# Side-chain preferences of a minibinder against a DUF4440 domain-containing protein

The target is a DUF4440 domain-containing protein from Actinomycetes.

Target sequence: MDTETGTRTHAADLEAIRAVVATVERSQQRKDPDAFLALFRPDAVWTTAHGKVLIGLDAISAFTRTVLPAADWSGQVTYEVAHVLFIRPDVAAVKIRQRYLAPDEESEGAPLYVMSRDDDGRWLLTAGQNTEVVES

Starting minibinder: SLIERMAEYAREMLRYELRRAERHGTPEEREVLARFERGLDSGRPSEEELREMLAYLLRYIFA

Modelled complex:
């Protein structure tokens, strides 16, 4: 427990976390449920921006496999990591700026992901909550 | 079945969006949502209709 106190850098973990978010982005752009679902812990919890609560990967999978292939939006969805807060060396809160951009339309989400590093050293989606950003 | 799940999820998303649109929607948005509601209430929306609804309802909120 004394291995991480001297440097304050999380460079490898940050790179891994950003790679997971980049994979989320690609999976959504390509409408690829397998790529998306591979990023989850089996016991993950998720809430969509519409307030649908999905407990466990089975529920997340059923929802994702039903809705993601049907998504036929004309714009681009992007995910930018806005901030990473390490709660523990192996647990992070990840704030994301999600944008949907189309010629006559744009919208923004502000999801919070909780990610954790497993015994194999892989960062996985553990919890997620999306929130729509509305104009003030 | 897939069609039944699509319809179930479309109804749930639509219920949320209808409430939001009452307070903050444009007339055009409310008209589109009302059309989707009528399609779901007809009881037998086609897969193509459900894909249109899901595509519209998911445009910013999937992950």
């Amino acid at each position: 427990m004394d291995t991480e106190t001297g440097t304050r850098t999380h460079a490898a973990d940050l790179e891994a976390i950003r790679a997971v978010v980049a994979t989320v982005e690609r999976s959504q752009q390509r409408k690829d449920p397998d790529a998306f679902l591979a990023l989850f812990r089996p016991d993950a919890v998720w809430t969509t921006a519409h307030g649908k609560v999905l407990i466990g990967l089975d529920a997340i999978s059923a929802f994702t496999r039903t809705v993601l292939p049907a998504a036929d939006w004309s714009g681009q969805v992007t995910y930018e990591v806005a901030h990473v807060l390490f709660i523990r060396p192996d647990v992070a809160a990840v704030k994301i700026r999600q944008r949907y951009l189309a010629p006559d339309e744009e919208s923004e989400g502000a999801p919070l992901y909780v990610m954790s590093r497993d015994d194999d050293g892989r960062w996985l989606l553990t919890a997620g909550q999306n929130t729509e950003v509305v104009e003030s | 079945s897939l069609i039944e799940r699509m319809a179930e999820y479309a109804r749930e998303m639509l219920r949320y969006e209808l409430r939001r649109a009452e307070r903050h929607g444009t007339p055009e948005e409310r008209e589109v949502l009302a059309r989707f509601e009528r399609g779901l209430d007809s009881g037998r929306p086609s897969e193509e209709e459900l894909r249109e609804m899901l595509a519209y309802l998911l445009r910013y909120i999937f992950a």

All structures and binding effects described here are computed predictions, and none has been measured.

## The binder's third helix and C-terminal loop

With Ile61Val in its C-terminal loop, the binder is predicted to bind the target about as before. Isoleucine only grazes target Ala49, Gln98 and Asn130, whereas the shorter valine rests against Ala49. Exchanging one branched aliphatic side chain for another seems to matter little, and the starting design remains the running best.

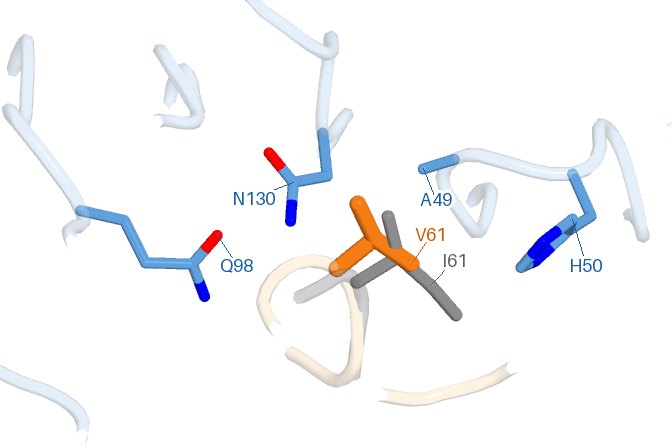
Ile61Val near target Ala49, His50, Gln98 and Asn130, with the old side chain gray, the new one orange and target residues blue. These views use one predicted model apiece and draw its polar contacts as dashes; only those that persist from model to model count as bonds in the text.

The Tyr60Gln + Phe62Pro variant is expected to bind more strongly than the running best. Binder position 60 gives up its packing against target Ser107 and Glu132, while proline, like the phenylalanine before it, makes only glancing contacts. The contacts do not explain the gain, though proline may stiffen the loop. Both substitutions are carried forward.

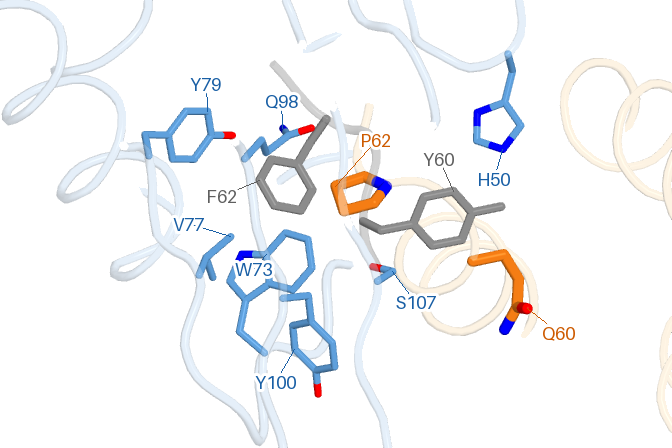
Tyr60Gln + Phe62Pro with target His50, Trp73, Gln98 and Ser107.

Per the model, Arg51Tyr + Leu54Val + Arg59Trp probably impairs recognition of the target severely, and no reliable complex emerges. In the running best, binder Arg51 brushes target Ala70, binder Leu54 lies against it, and binder Arg59 forms salt bridges with target Asp72 and Glu105. Losing that charge pairing is a plausible cause, but the substitutions cannot be separated.

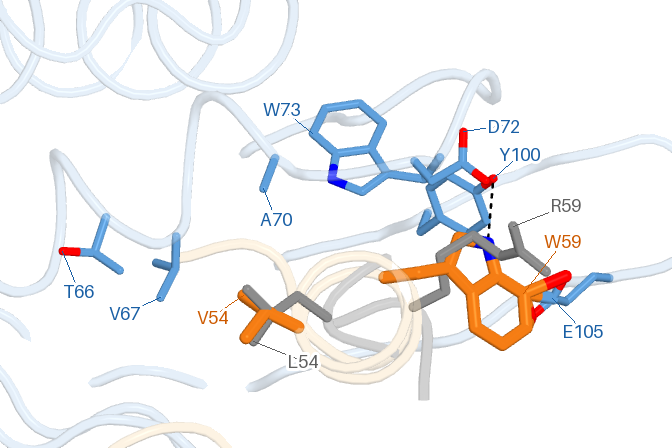
Leu54Val + Arg59Trp with target Ala70, Asp72, Tyr100 and Glu105.

For the Ile61Gly variant, predicted affinity rises relative to the running best. Isoleucine's packing against target Ala49, His50 and Glu132 gives way to a hydrogen bond from the binder backbone to His50. The backbone of binder Ala63 also gains a bond to target Trp46, although binder Leu2 and Met6 leave target Thr66. Glycine may let the loop settle in a way that neither isoleucine nor valine allows, and it is kept.

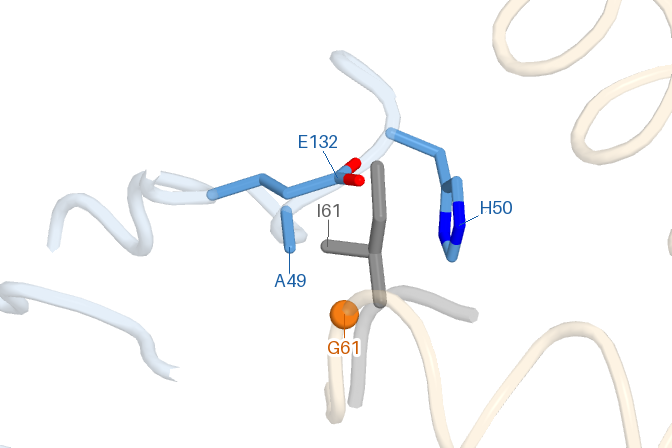
Ile61Gly beside target Ala49, His50 and Glu132.

Benchmarked against the running best, Leu2Tyr + Leu54Ile + Ala63Ile ranks higher for predicted binding. Binder Tyr2 hydrogen-bonds to the backbone of target Thr66, and binder Ile54 reaches target Val67 as well as Ala70. The terminal isoleucine extends alanine's contact with target Phe63 to Phe36, Thr64, Val67 and Leu68. Fuller coverage of this largely hydrophobic patch may help, though no substitution is tested alone. All three are retained.

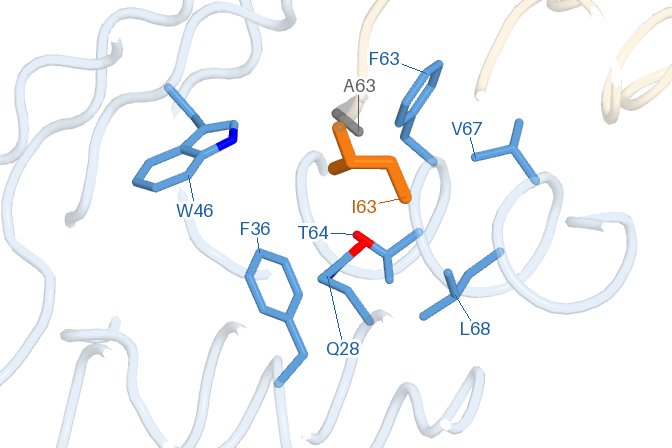
Ala63Ile among target Phe36, Phe63, Thr64, Val67 and Leu68.

Carrying Tyr16Glu + Ala55Arg + Ile63Met, the binder is predicted to bind far less readily, and cannot be placed with confidence. The design removes a ring from target His50, puts a long side chain where alanine meets target Asp72, and replaces the well-packed terminal isoleucine with flexible methionine. Any of these could be responsible.

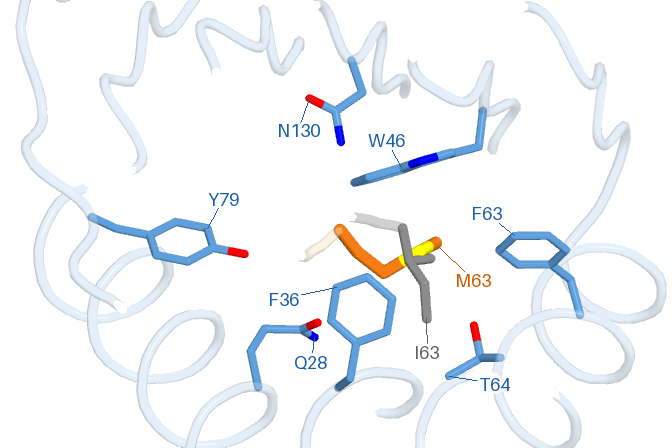
Ile63Met with target Phe36, Trp46, Phe63 and Asn130.

## The helices facing target His50 and Glu132

The Tyr16Gln variant is expected to bind more weakly than the running best. Glutamine in the binder's first helix still lies against target His50, but presumably offers the imidazole a poorer surface than an aromatic ring does. Binder Arg59 also loses its hydrogen bond to the backbone of target Asp72. Tyrosine stays.

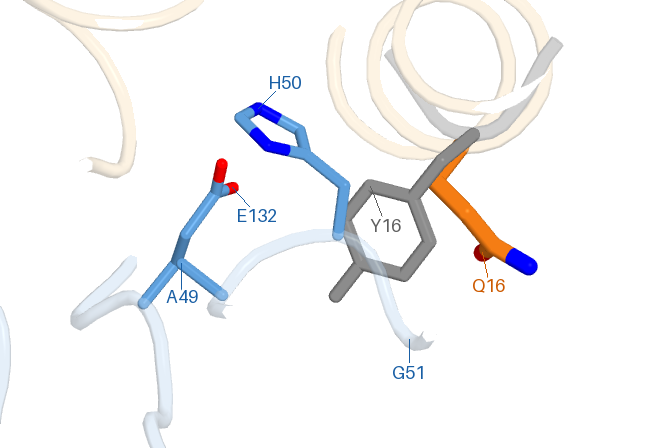
Tyr16Gln near target Ala49, His50, Gly51 and Glu132.

Per the model, His24Tyr + Leu57Ala probably enhances recognition of the target. Tyrosine keeps histidine's contact with target Val134, while alanine preserves the backbone hydrogen bond to target His50 and now packs against that residue too. A smaller side chain may allow a closer approach, although the third helix sheds contacts with target Val67 and Asp72, and either substitution could supply the gain. Both join the running best.

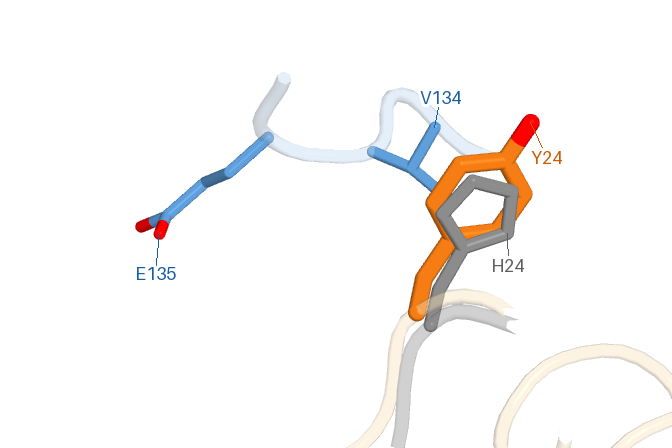
His24Tyr beside target Val134 and Glu135.

For Tyr9Leu + Gln60Ser, computed affinity falls sharply. Leucine touches the same target residues as tyrosine (Lys52, Phe63, Thr66 and Val67), though with a smaller side chain. Serine loses glutamine's hydrogen bond to target Glu105, and binder Pro62 trades its hold on target Ala49 for contact with Trp73. Thinner packing, lost polar bonds or both may account for the drop.

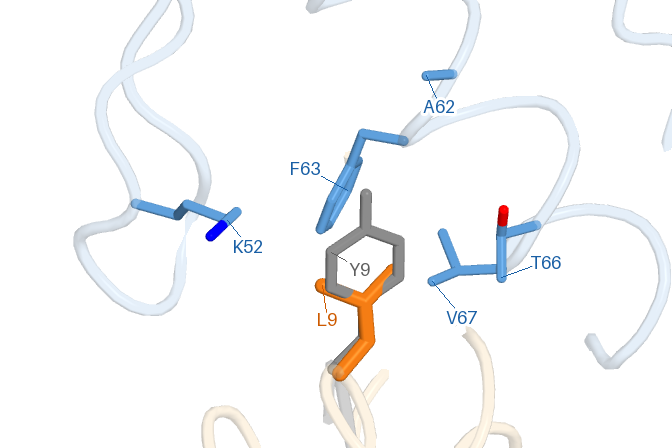
Tyr9Leu against target Lys52, Phe63, Thr66 and Val67.

Set against the running best, Arg20Glu + Gln60Ser ranks far lower for predicted binding, with no dependable bound arrangement. Binder Arg20 normally forms a salt bridge with target Glu132, so glutamate would put like charges together. Serine again replaces the partner of target Glu105, however, so the charge reversal cannot take sole blame.

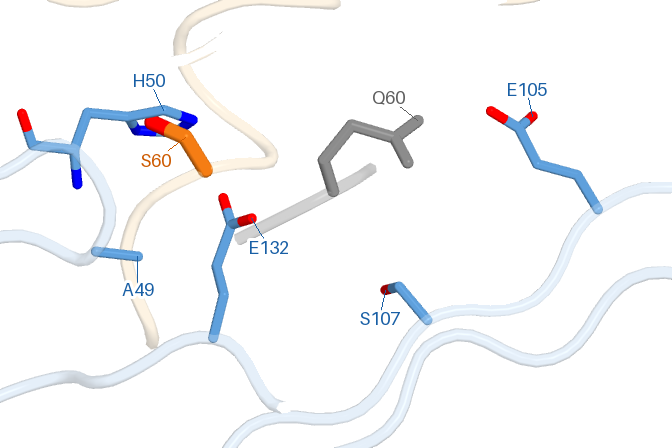
Gln60Ser, laid onto the earlier design's pose, with target His50, Glu105, Ser107 and Glu132.

## The third helix and the loop at target Ala49

With Glu52Ala, the modelled binder binds the target less readily. Neither residue at this third-helix position makes lasting contact with the target, so the effect is presumably indirect. Despite new packing on target Val67, binder Arg59 leaves target Trp73, and binder Gln60 and Pro62 lose their respective hydrogen bonds to target Glu105 and Ala49.

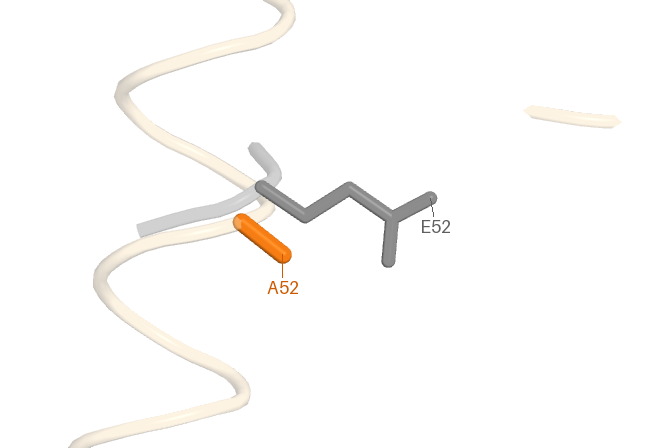
Glu52Ala, with no target residue near enough to be drawn.

The Met6Gln + Pro62Trp variant is expected to bind much more weakly than the running best, and its placement is uncertain. Binder Met6 ordinarily leans on target Thr66, while binder Pro62 nestles against target Ala49 and Gln98, pairing backbone to backbone with Ala49. Tryptophan may disrupt that fit, though the more polar glutamine could also contribute.

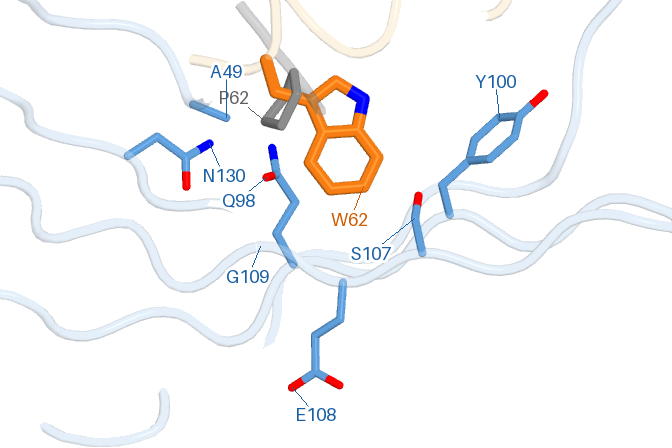
Pro62Trp among target Ala49, Gln98, Tyr100 and Asn130.

## Around target Glu132 and Glu105

Per the model, Tyr16His + Arg20Met probably leaves recognition of the target intact. Histidine keeps a ring against target His50 and adds a hydrogen bond to the backbone of target Ala49, while methionine forfeits the salt bridge to target Glu132. Gain and loss may cancel, or the bridge may be dispensable. The running best is unchanged.

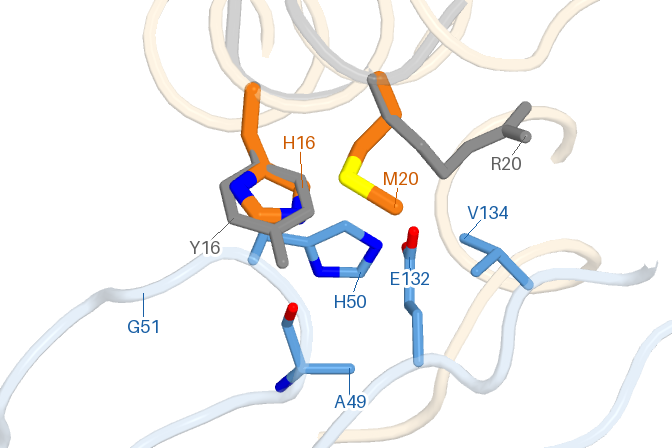
Tyr16His + Arg20Met with target Ala49, His50, Glu132 and Val134.

For Arg20His alone, predicted affinity falls steeply. Histidine still meets target Glu132, but through a hydrogen bond instead of a salt bridge, and binder Arg59 loses its packing against target Trp73, Tyr100 and Glu105. Since uncharged methionine is tolerated in the preceding design, this wider disturbance may matter more than charge alone.

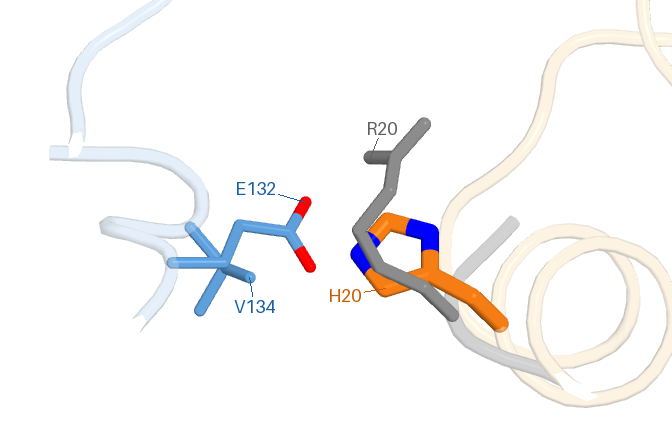
Arg20His beside target Glu132 and Val134.

Compared with the running best, Arg59Glu ranks lower for computed binding. Glutamate keeps the contact with target Tyr100 and the backbone hydrogen bond to target Ser107, but loses target Trp73 and the salt bridge to Glu105. Binder Pro62 also slips from target Ala49. An acidic side chain seems ill suited to this acidic neighbourhood.

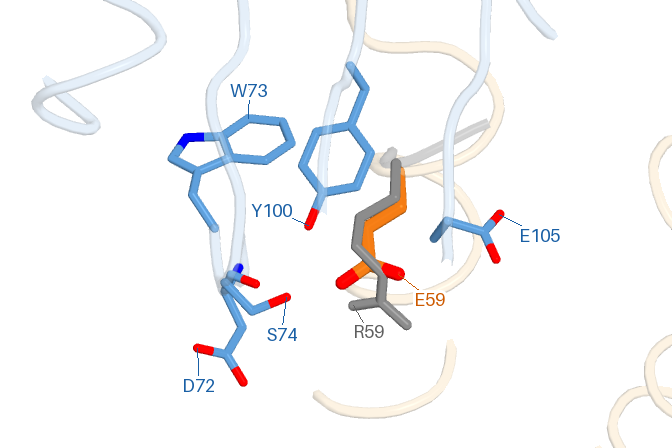
Arg59Glu with target Asp72, Trp73, Tyr100 and Glu105.

Bearing Tyr16His + Arg20Met + Ser46Thr, the binder is predicted to bind about as before. Histidine hydrogen-bonds to the target backbone at Ala49 and His50, perhaps compensating for methionine, which lies against target Glu132 without a salt bridge. Binder loop position 46 makes no persistent contact as either serine or threonine. The design is not adopted.

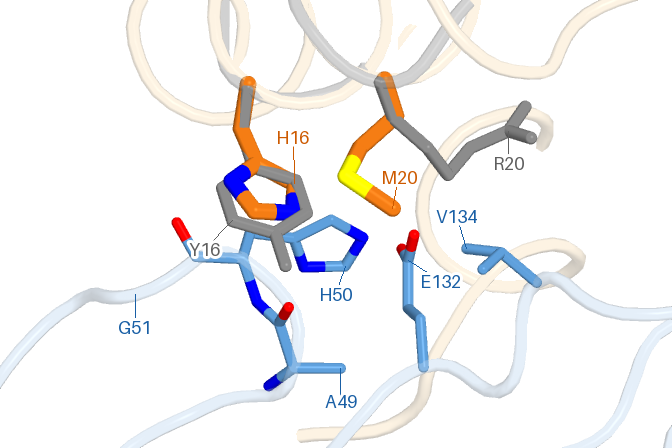
Tyr16His + Arg20Met near target Ala49, His50, Gly51 and Glu132.

The Tyr16Gln + Arg59Asp variant is expected to bind far more weakly than the running best, and yields no trustworthy complex. It removes the ring at target His50, a change already unfavorable alone, and replaces the partner of target Glu105 with a short acid. The penalties plausibly compound.

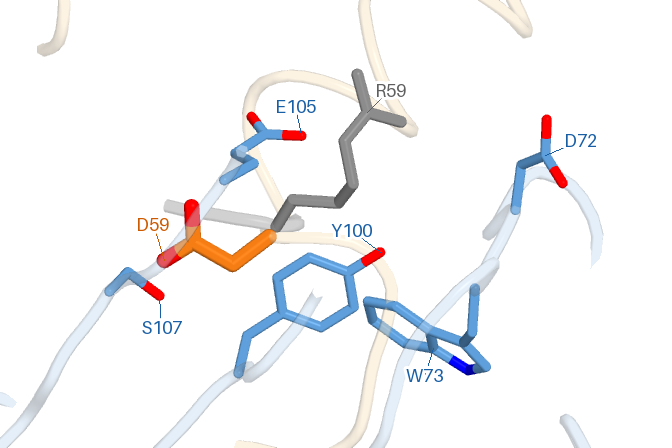
Arg59Asp, laid onto the earlier design's pose, with target Asp72, Trp73, Tyr100 and Glu105.

## The helix ends and the binder's C-terminus

Per the model, Tyr24Arg + Gly61Asn probably leaves recognition about the same. Arginine keeps the contact with target Val134 and adds a salt bridge to Glu132, while asparagine rests on target Ala49. In exchange, binder Ala57 and Pro62 lose their backbone hydrogen bonds to target His50 and Ala49, respectively. These effects may balance, and neither substitution is kept.

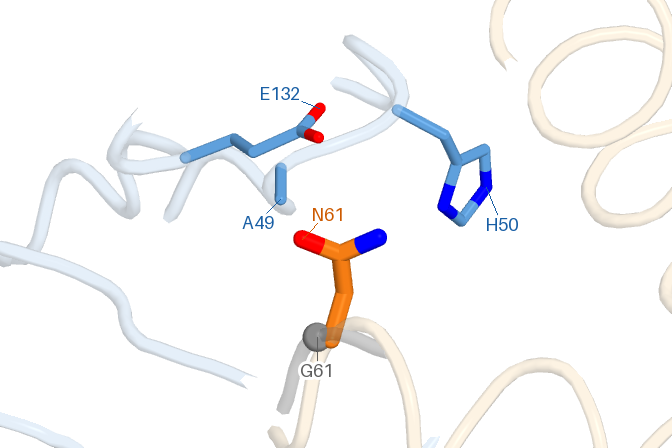
Gly61Asn beside target Ala49, His50 and Glu132.

For Ala57Met + Ile63Thr, modelled affinity falls relative to the running best. Methionine retains the backbone hydrogen bond to target His50 but not alanine's packing. Threonine gains a backbone hydrogen bond to target Trp46, yet packs only against Phe63 in the hydrophobic patch. Either loss of packing could explain the decline.

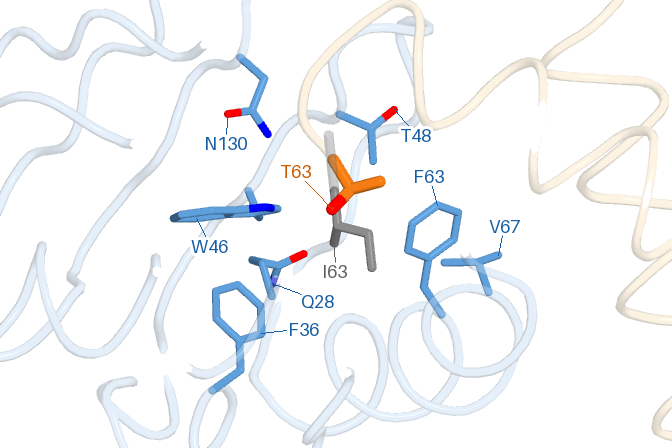
Ile63Thr among target Phe36, Trp46, Phe63, Val67 and Asn130.

## The interface as a whole

The best design overall carries Leu2Tyr + His24Tyr + Leu54Ile + Leu57Ala + Tyr60Gln + Ile61Gly + Phe62Pro + Ala63Ile. It is predicted to bind far better than the starting design, through a confidently modelled interface.

Final minibinder: SYIERMAEYAREMLRYELRRAERYGTPEEREVLARFERGLDSGRPSEEELREMIAYALRQGPI

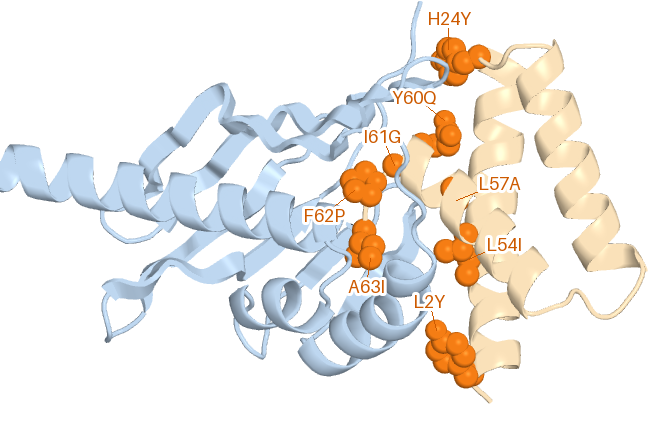
The whole final complex, with the target pale blue, the binder pale orange and side chains that differ from the start as orange spheres.

The predictions favor a binder that engages this target with its first and third helices and a close-fitting C-terminal loop. In the first helix, they favor a ring at position 16 against target His50 and arginine at 20 against target Glu132, with methionine at 20 tolerated alongside histidine at 16. Binder Tyr9 covers target Lys52, Phe63, Thr66 and Val67, while binder Tyr2 and Tyr24 meet target Thr66 and Val134 at either end.

In the third helix, the favored combination is isoleucine at 54 for hydrophobic packing, a small residue at 57 beside target His50, and arginine at 59 and glutamine at 60 facing target Glu105. Binder Glu52 is worth keeping despite its lack of steady contact. The loop does best with glycine at 61, proline at 62 and isoleucine at 63, the last spread over the patch around target Phe36 and Phe63. Several of these preferences rest on substitutions made together.

Single substitutions argue against glutamine at binder position 16, histidine at 20, alanine at 52, glutamate at 59 and β-branched residues at 61. With less certainty, the combined designs also disfavor leucine at 9, acids at 16 or 20, aspartate at 59, serine at 60, tryptophan at 59 or 62, and threonine or methionine at the C-terminus.